The target was a DUF2753 family protein from Vibrio parahaemolyticus.

Target sequence: MISEWEKHTLLADTALQLDDPVRSILHYQQALSLSEDISECVEIEADERLLISVISCHNLAQFWRWAGDTEYELKYLQLASEKVLTLIPQCPNQNCASFIDSIGWCTKTP

Starting nanobody, numbered sequentially along the chain: QVQLQESGGGLVQAGGSLRLSCAASGSISSNNAVGWYRQAPGKQREFVAISLGPLGSAAGSVKGRFTISRDNAKNTVYLQMNSLEPEDTAVYYCNVAEGILSYWGQGTQVTVSA

Predicted structure:
């Protein structure tokens, strides 16, 4: 599942480098779809599932930035932000405060 | 396997409009990426417009003037070209991506006179 995600991400990156954006968007969208399946796979560590999901959204945001479409760029940046925001309920231990600080979100204890 | 045939090209004066069509011999699903490219003599092939499912966009140089659309029931992809300029003169190619495969049409000539 992760190797399939990596394959599509590489195919998309390569297609864009070869000036083939039609094939590139096809594979970036497949990678995003796989990231959703990976998010449901409890055998994969939660932080890895989240990272794959965020990278897939950022890749699409970068694609649409390259294409000059600010509306689609913002859509995928907002989607990536939403995924990061679901992280707080899933922080399992004493590393949560350090992790939250590194991503710029702080849950203050009174 | 998909065979693609472009039509609708021709000679038009600057400021005019054309609508290109790309007929596919096989089914085009909403999960296929489709697009238009163009190549002027002596220049590299250039991205023009792309569509995948509900997503659609045109290259910055033609944004606001060119619009891609598709009719999956007719297996046809369209490019509406408005406010044409002499710099838009090129052979326009339709492209469909399916997995690792890309299918290309033979191209249709668009010539914009000043």
């Amino acid at each position: 599942m992760i190797s399939e995600w990596e394959k599509h991400t590489l195919l998309a990156d390569t297609a864009l480098q070869l000036d083939d954006p039609v094939r590139s968007i096809l594979h970036y969208q497949q990678a995003l779809s796989l990231s959703e399946d990976i998010s449901e796979c409890v055998e994969i560590e939660a932080d890895e599932r989240l990272l794959i999901s965020v990278i897939s959204c950022h890749n699409l945001a970068q694609f649409w930035r390259w294409a000059g479409d600010t509306e689609y760029e913002l859509k995928y940046l907002q989607l990536a932000s939403e995924k990061v925001l679901t992280l707080i309920p899933q922080c399992p231990n004493q590393n949560c405060a350090s992790f939250i600080d590194s991503i710029g979100w702080c849950t203050k204890t009174p | 396997q998909v065979q693609l045939q472009e039509s609708g090209g021709g000679l038009v004066q600057a400021g005019g409009s054309l609508r290109l069509s790309c007929a596919a011999s096989g089914s085009i699903s909403s999960n296929n990426a489709v697009g238009w490219y163009r190549q002027a003599p002596g220049k590299q092939r250039e991205f023009v417009a792309i569509s995948l499912g509900p997503l659609g966009s045109a290259a910055g140089s033609v944004k606001g003037r060119f619009t891609i659309s598709r009719d999956n029931a007719k297996n046809t992809v369209y490019l509406q070209m408005n406010s044409l300029e002499p710099e838009d003169t090129a052979v326009y190619y339709c492209n469909v991506a399916e997995g690792i495969l890309s299918y290309w049409g033979q191209g249709t000539q668009v010539t914009v006179s000043a």

All structures and changes in binding described here were predicted, not measured.

## Trial 1: N31D and A33P

The N31D/A33P variant was predicted to be less able to bind the target than the starting design, which remained the incumbent. In CDR1, N31 had only grazed target L26, while A33 had rested against target V22 and L26. The variant could not be placed reliably, leaving it unclear whether the new charge or proline's backbone constraint was responsible.

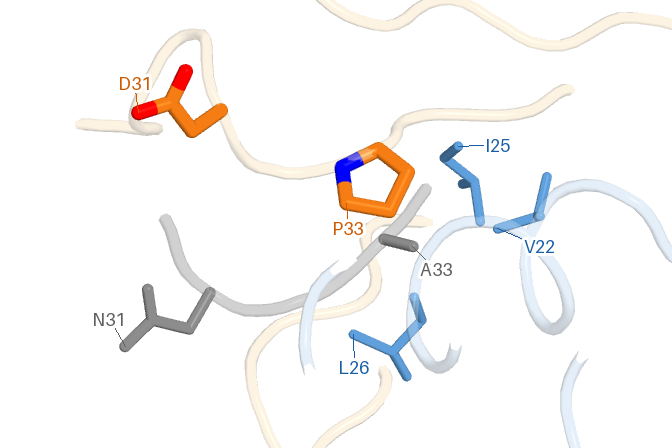
A33P and N31D near target V22, I25 and L26, with old side chains in gray, new ones in orange and target residues in blue. Here and below, any dashes link polar atoms that lie close in one sampled model; the discussion ignores those that don't recur across predictions.

## Trial 2: S57M

With S57M, the modelled interaction suffered. S57, in CDR2, had lain against target W64 and D69 and hydrogen-bonded to the latter. Methionine is longer and lacks the hydroxyl for that bond, a plausible cause, although the variant's pose was uncertain.

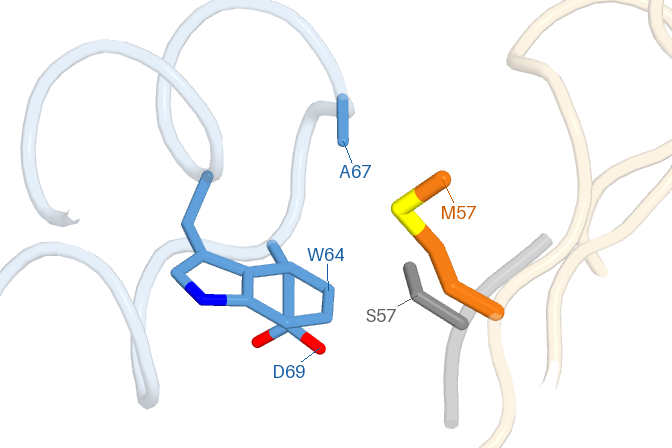
S57M beside target W64, A67 and D69.

## Trial 3: L52Y

The binder with L52Y was expected to bind about as avidly as the incumbent, which was retained. Tyrosine at this CDR2 position covered the same target residues as leucine (I25, L26 and Q29), and the backbone of binder I100 gained a hydrogen bond to target R23. The ring apparently fitted without adding a net benefit.

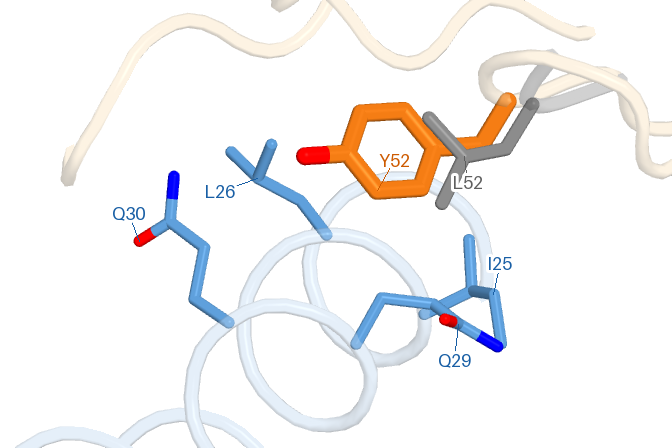
L52Y with target I25, L26, Q29 and Q30.

## Trial 4: S57F and G99V

The S57F/G99V variant was computed to bind far less tightly than the incumbent. Phenylalanine removed the hydroxyl that had bonded to target D69, while valine replaced a CDR3 glycine whose backbone had bonded to target H27. No dependable pose emerged, and the mutations' effects could not be separated.

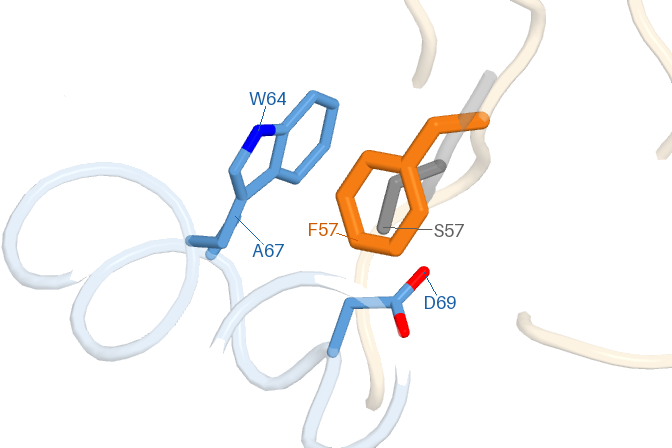
S57F alongside target W64, A67 and D69.

## Trial 5: I50F and A59G

When I50F/A59G was compared with the incumbent, the predicted advantage went to the incumbent. In CDR2, F50 kept isoleucine's contacts with target I25 and W64 but exchanged V22 for F63, and G59 gave up a marginal contact with target A67. The backbone of binder G56 lost its hydrogen bond to target Y72, and S57 its packing against target D69, although the I100 backbone bonded to target R23. Ring bulk or added flexibility may have shifted the loop.

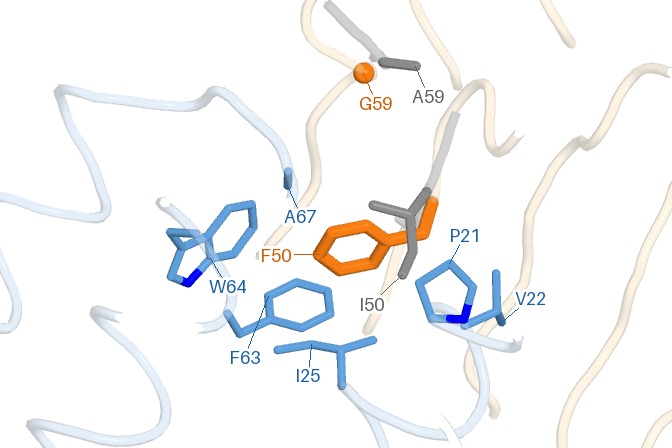
I50F and A59G with target P21, V22, I25, F63, W64 and A67.

## Trial 6: S102D

The S102D variant was modelled as a worse binder than the incumbent. S102, in CDR3, had hydrogen-bonded to target D20. An aspartate here would set one negative charge against another, so repulsion was a reasonable inference, though the pose was too uncertain to confirm it.

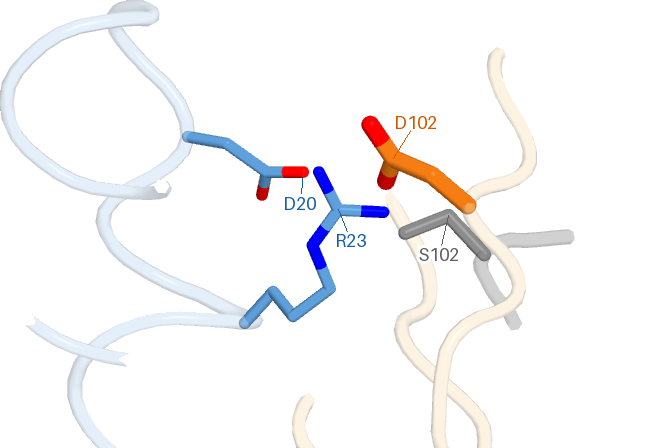
S102D near target D20 and R23.

## Trial 7: I50K and G99L

Together, I50K and G99L were predicted to leave the binder much less able to bind, with no trustworthy pose. Lysine put a charge where isoleucine had met the hydrophobic target residues V22, I25 and W64. Burying that charge would probably be costly, but a contribution from replacing G99, the partner of target H27, could not be excluded.

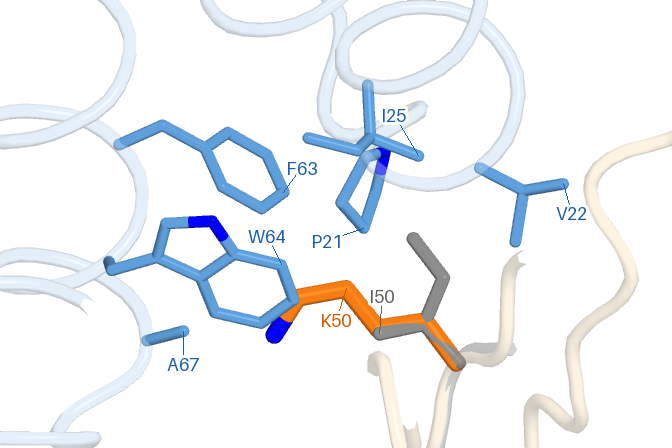
I50K, with the variant laid onto the earlier design's pose, among target P21, V22, I25, F63, W64 and A67.

## Trial 8: I50L and P54E

With I50L and P54E, the computed interaction benefited, and this variant became the incumbent. L50 contacted target I25, F63 and W64, trading away V22, while E54 in CDR2 only brushed target Y72, as proline had. The G56 bond to target Y72 and S57 packing against target D69 disappeared. Trial 5 had shown the same trade and losses with the opposite outcome, so contacts alone did not explain the gain, and neither mutation could be credited separately.

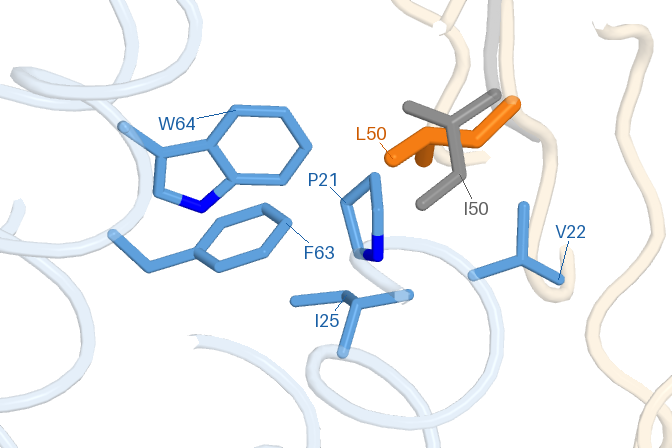
I50L with target P21, V22, I25, F63 and W64.

## Trial 9: G53L and L55H

The binder with G53L and L55H was expected to bind more avidly than the incumbent and replaced it. In CDR2, L53 reached target Q29, where glycine had made no lasting contact. L55 had touched target Q29 and Y72, whereas H55 lay against W64 and Y72 and hydrogen-bonded to D69. A polar ring plausibly suited this aromatic and acidic patch, though L53 may also have helped. Binder I100 gained a backbone bond to target R23 but left target L11, and binder K63 lost its salt bridge to target D69.

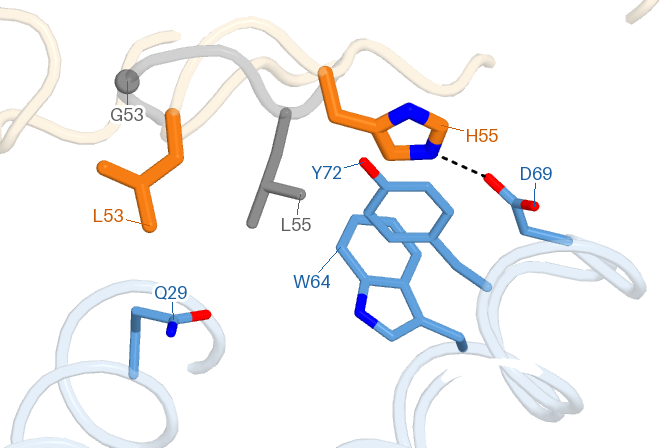
L55H and G53L with target Q29, W64, D69 and Y72.

## Trial 10: H55I and A97W

The H55I/A97W variant was predicted to bind far less tightly than the incumbent. I55 still touched target W64 and Y72 but could not hydrogen-bond to D69. In CDR3, A97 had met target V22 and R23, whereas W97 met R23 and L26. Target V22 gained binder F47 but lost A33, and the backbone bonds from G99 and I100 to target H27 and R23 vanished. Tryptophan may have displaced CDR3, compounding the loss at position 55.

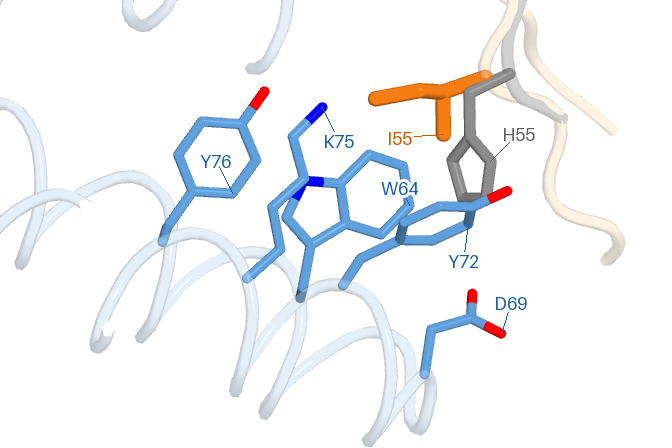
H55I near target W64, D69, Y72, K75 and Y76.

## Trial 11: H55V

For H55V against the incumbent, predicted binding favored the incumbent. Valine preserved contact with target W64 and Y72 but lost the hydrogen bond to D69. This single mutation showed that histidine mattered, probably through that bond and perhaps through the fit of its ring.

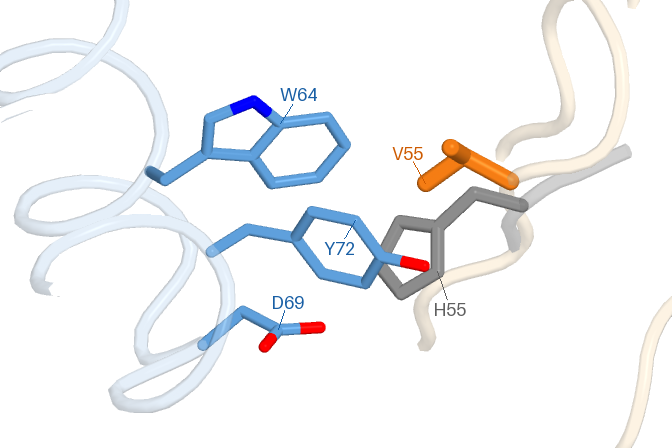
H55V beside target W64, D69 and Y72.

## Trial 12: G35A and L52I

The G35A/L52I variant was computed to be a much worse binder than the incumbent. A35 in CDR1, like glycine, scarcely reached target V22. I52 kept target I25 but exchanged Q29 for W64. Binder framework residue Y37 lost its hydrogen bonds to target D20 and the V22 backbone, and L50 lost contact with target P21. Either the added methyl or the altered branching may have disturbed how the binder was seated.

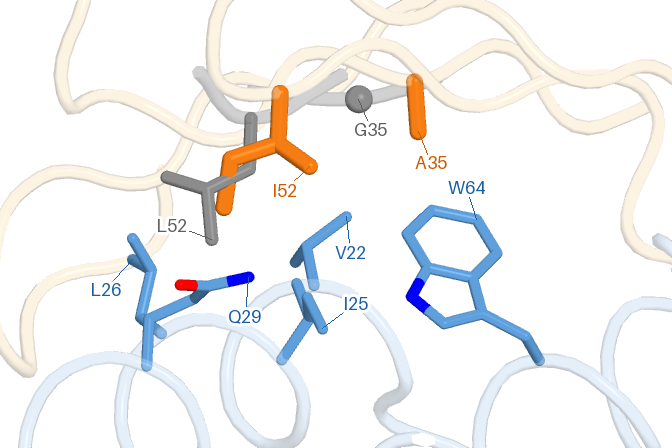
L52I and G35A with target V22, I25, L26, Q29 and W64.

## Trial 13: N31K

N31K was predicted to leave the binder about as able to bind as before, and the incumbent was kept. Lysine, like asparagine, only skimmed target L26, consistent with a peripheral position.

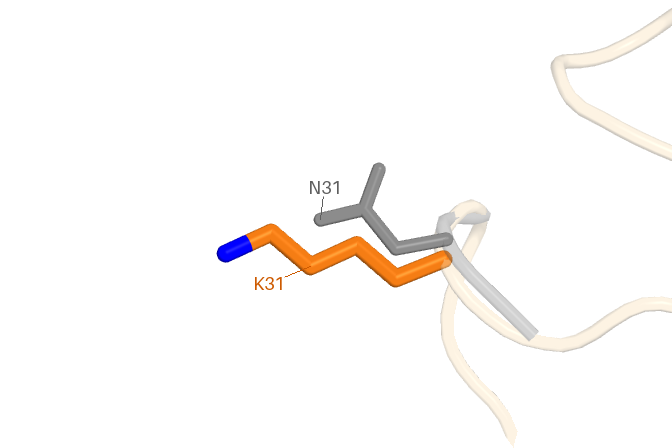
N31K, with no target residue close enough to be drawn.

## Trial 14: L52F and H55I

With L52F and H55I, the modelled interaction suffered greatly. F52 added target L26 to leucine's contacts with I25 and Q29, while I55 kept W64 and Y72 but forfeited the bond to D69. Binder L50, L53 and I100 lost their links to target P21, Q29 and R23, respectively. The return of the K63 salt bridge to target D69 and I100 packing against target L11 did not compensate. Since tyrosine had been tolerated at 52 in the starting design, losing histidine was the likelier cause, though the ring may have crowded L53.

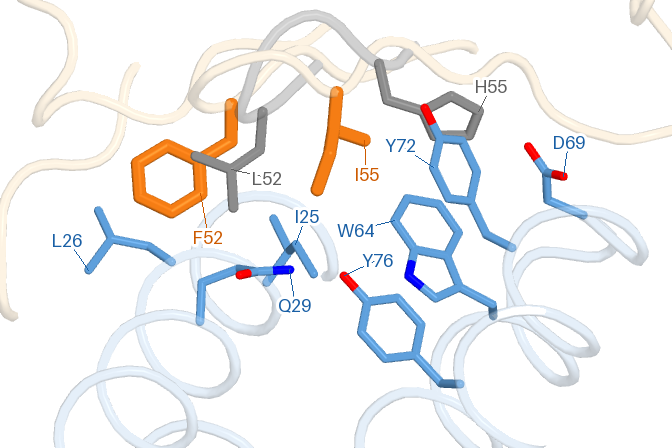
H55I and L52F with target I25, L26, Q29, W64, D69, Y72 and Y76.

## Trial 15: A97V

The binder with A97V was expected to bind more avidly and became the incumbent. Valine retained alanine's contacts with target V22 and R23 and extended to L26. A modest increase in hydrophobic bulk apparently filled this space well enough to outweigh the loss of the G99 backbone bond to target H27.

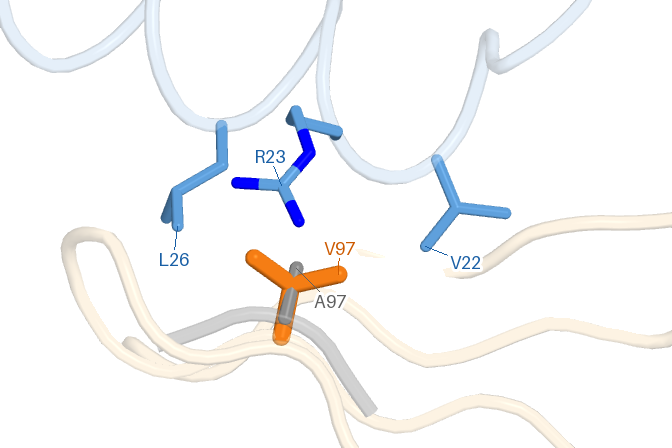
A97V against target V22, R23 and L26.

## Trial 16: V97N and G99I

The V97N/G99I variant was predicted to bind about as well as the incumbent, which stayed. N97 gave up target V22 and L26 but kept R23 and hydrogen-bonded to it. Whereas G99 had only grazed target L26 and H27, I99 contacted H8, L26 and Q30, and the backbones of binder E98 and I99 bonded to target R23. These gains may have offset the lost valine packing.

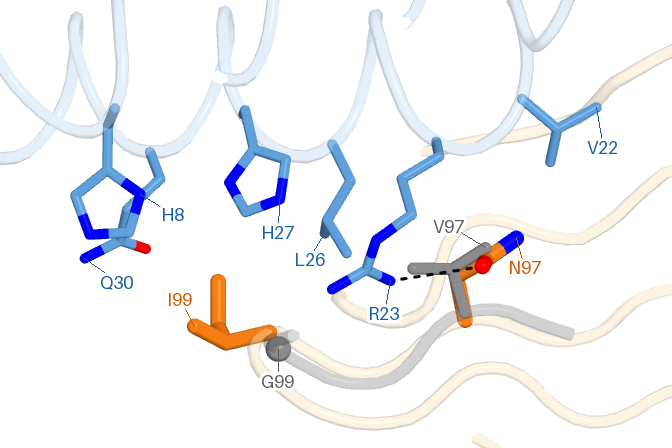
G99I and V97N with target H8, V22, R23, L26, H27 and Q30.

## Final design and target preferences

The best design, from trial 15, carried I50L, G53L, P54E, L55H and A97V. It was predicted to bind far better than the starting design, with a confidently modelled interface.

Final sequence: QVQLQESGGGLVQAGGSLRLSCAASGSISSNNAVGWYRQAPGKQREFVALSLLEHGSAAGSVKGRFTISRDNAKNTVYLQMNSLEPEDTAVYYCNVVEGILSYWGQGTQVTVSA

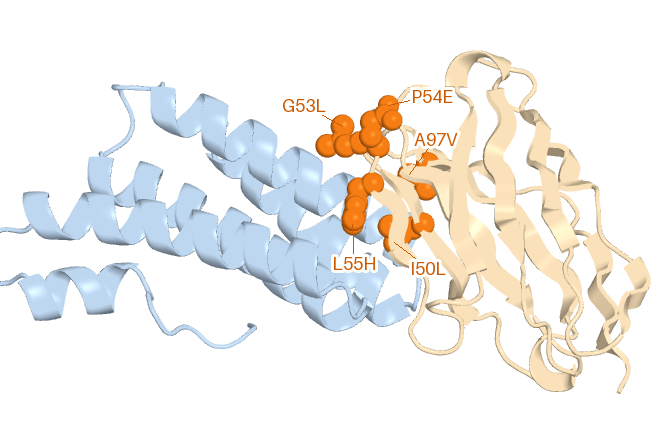
The final complex, with the target in pale blue, the binder in pale orange and side chains that differ from the start as orange spheres.

The predictions favored hydrophobic cover of target P21, V22, I25, L26, F63, W64 and W66, supplied by binder A33, F47, L50, L52 and V97, with L53 reaching target Q29. Medium aliphatic side chains suited 50 and 97, and 52 accepted leucine or tyrosine. Around this surface, the predictions favored hydrogen-bonding partners for the target's acidic residues: Y37 for D20, and H55 and a small, polar S57 for D69. The CDR3 backbone engaged target R23.

The clearest changes to avoid were valine at 55, methionine at 57 and aspartate at 102, each unfavorable alone. Isoleucine at 52 or 55, phenylalanine at 50 or 57, lysine at 50, proline at 33, alanine at 35 and tryptophan at 97 were also suspect, but were tested only in pairs.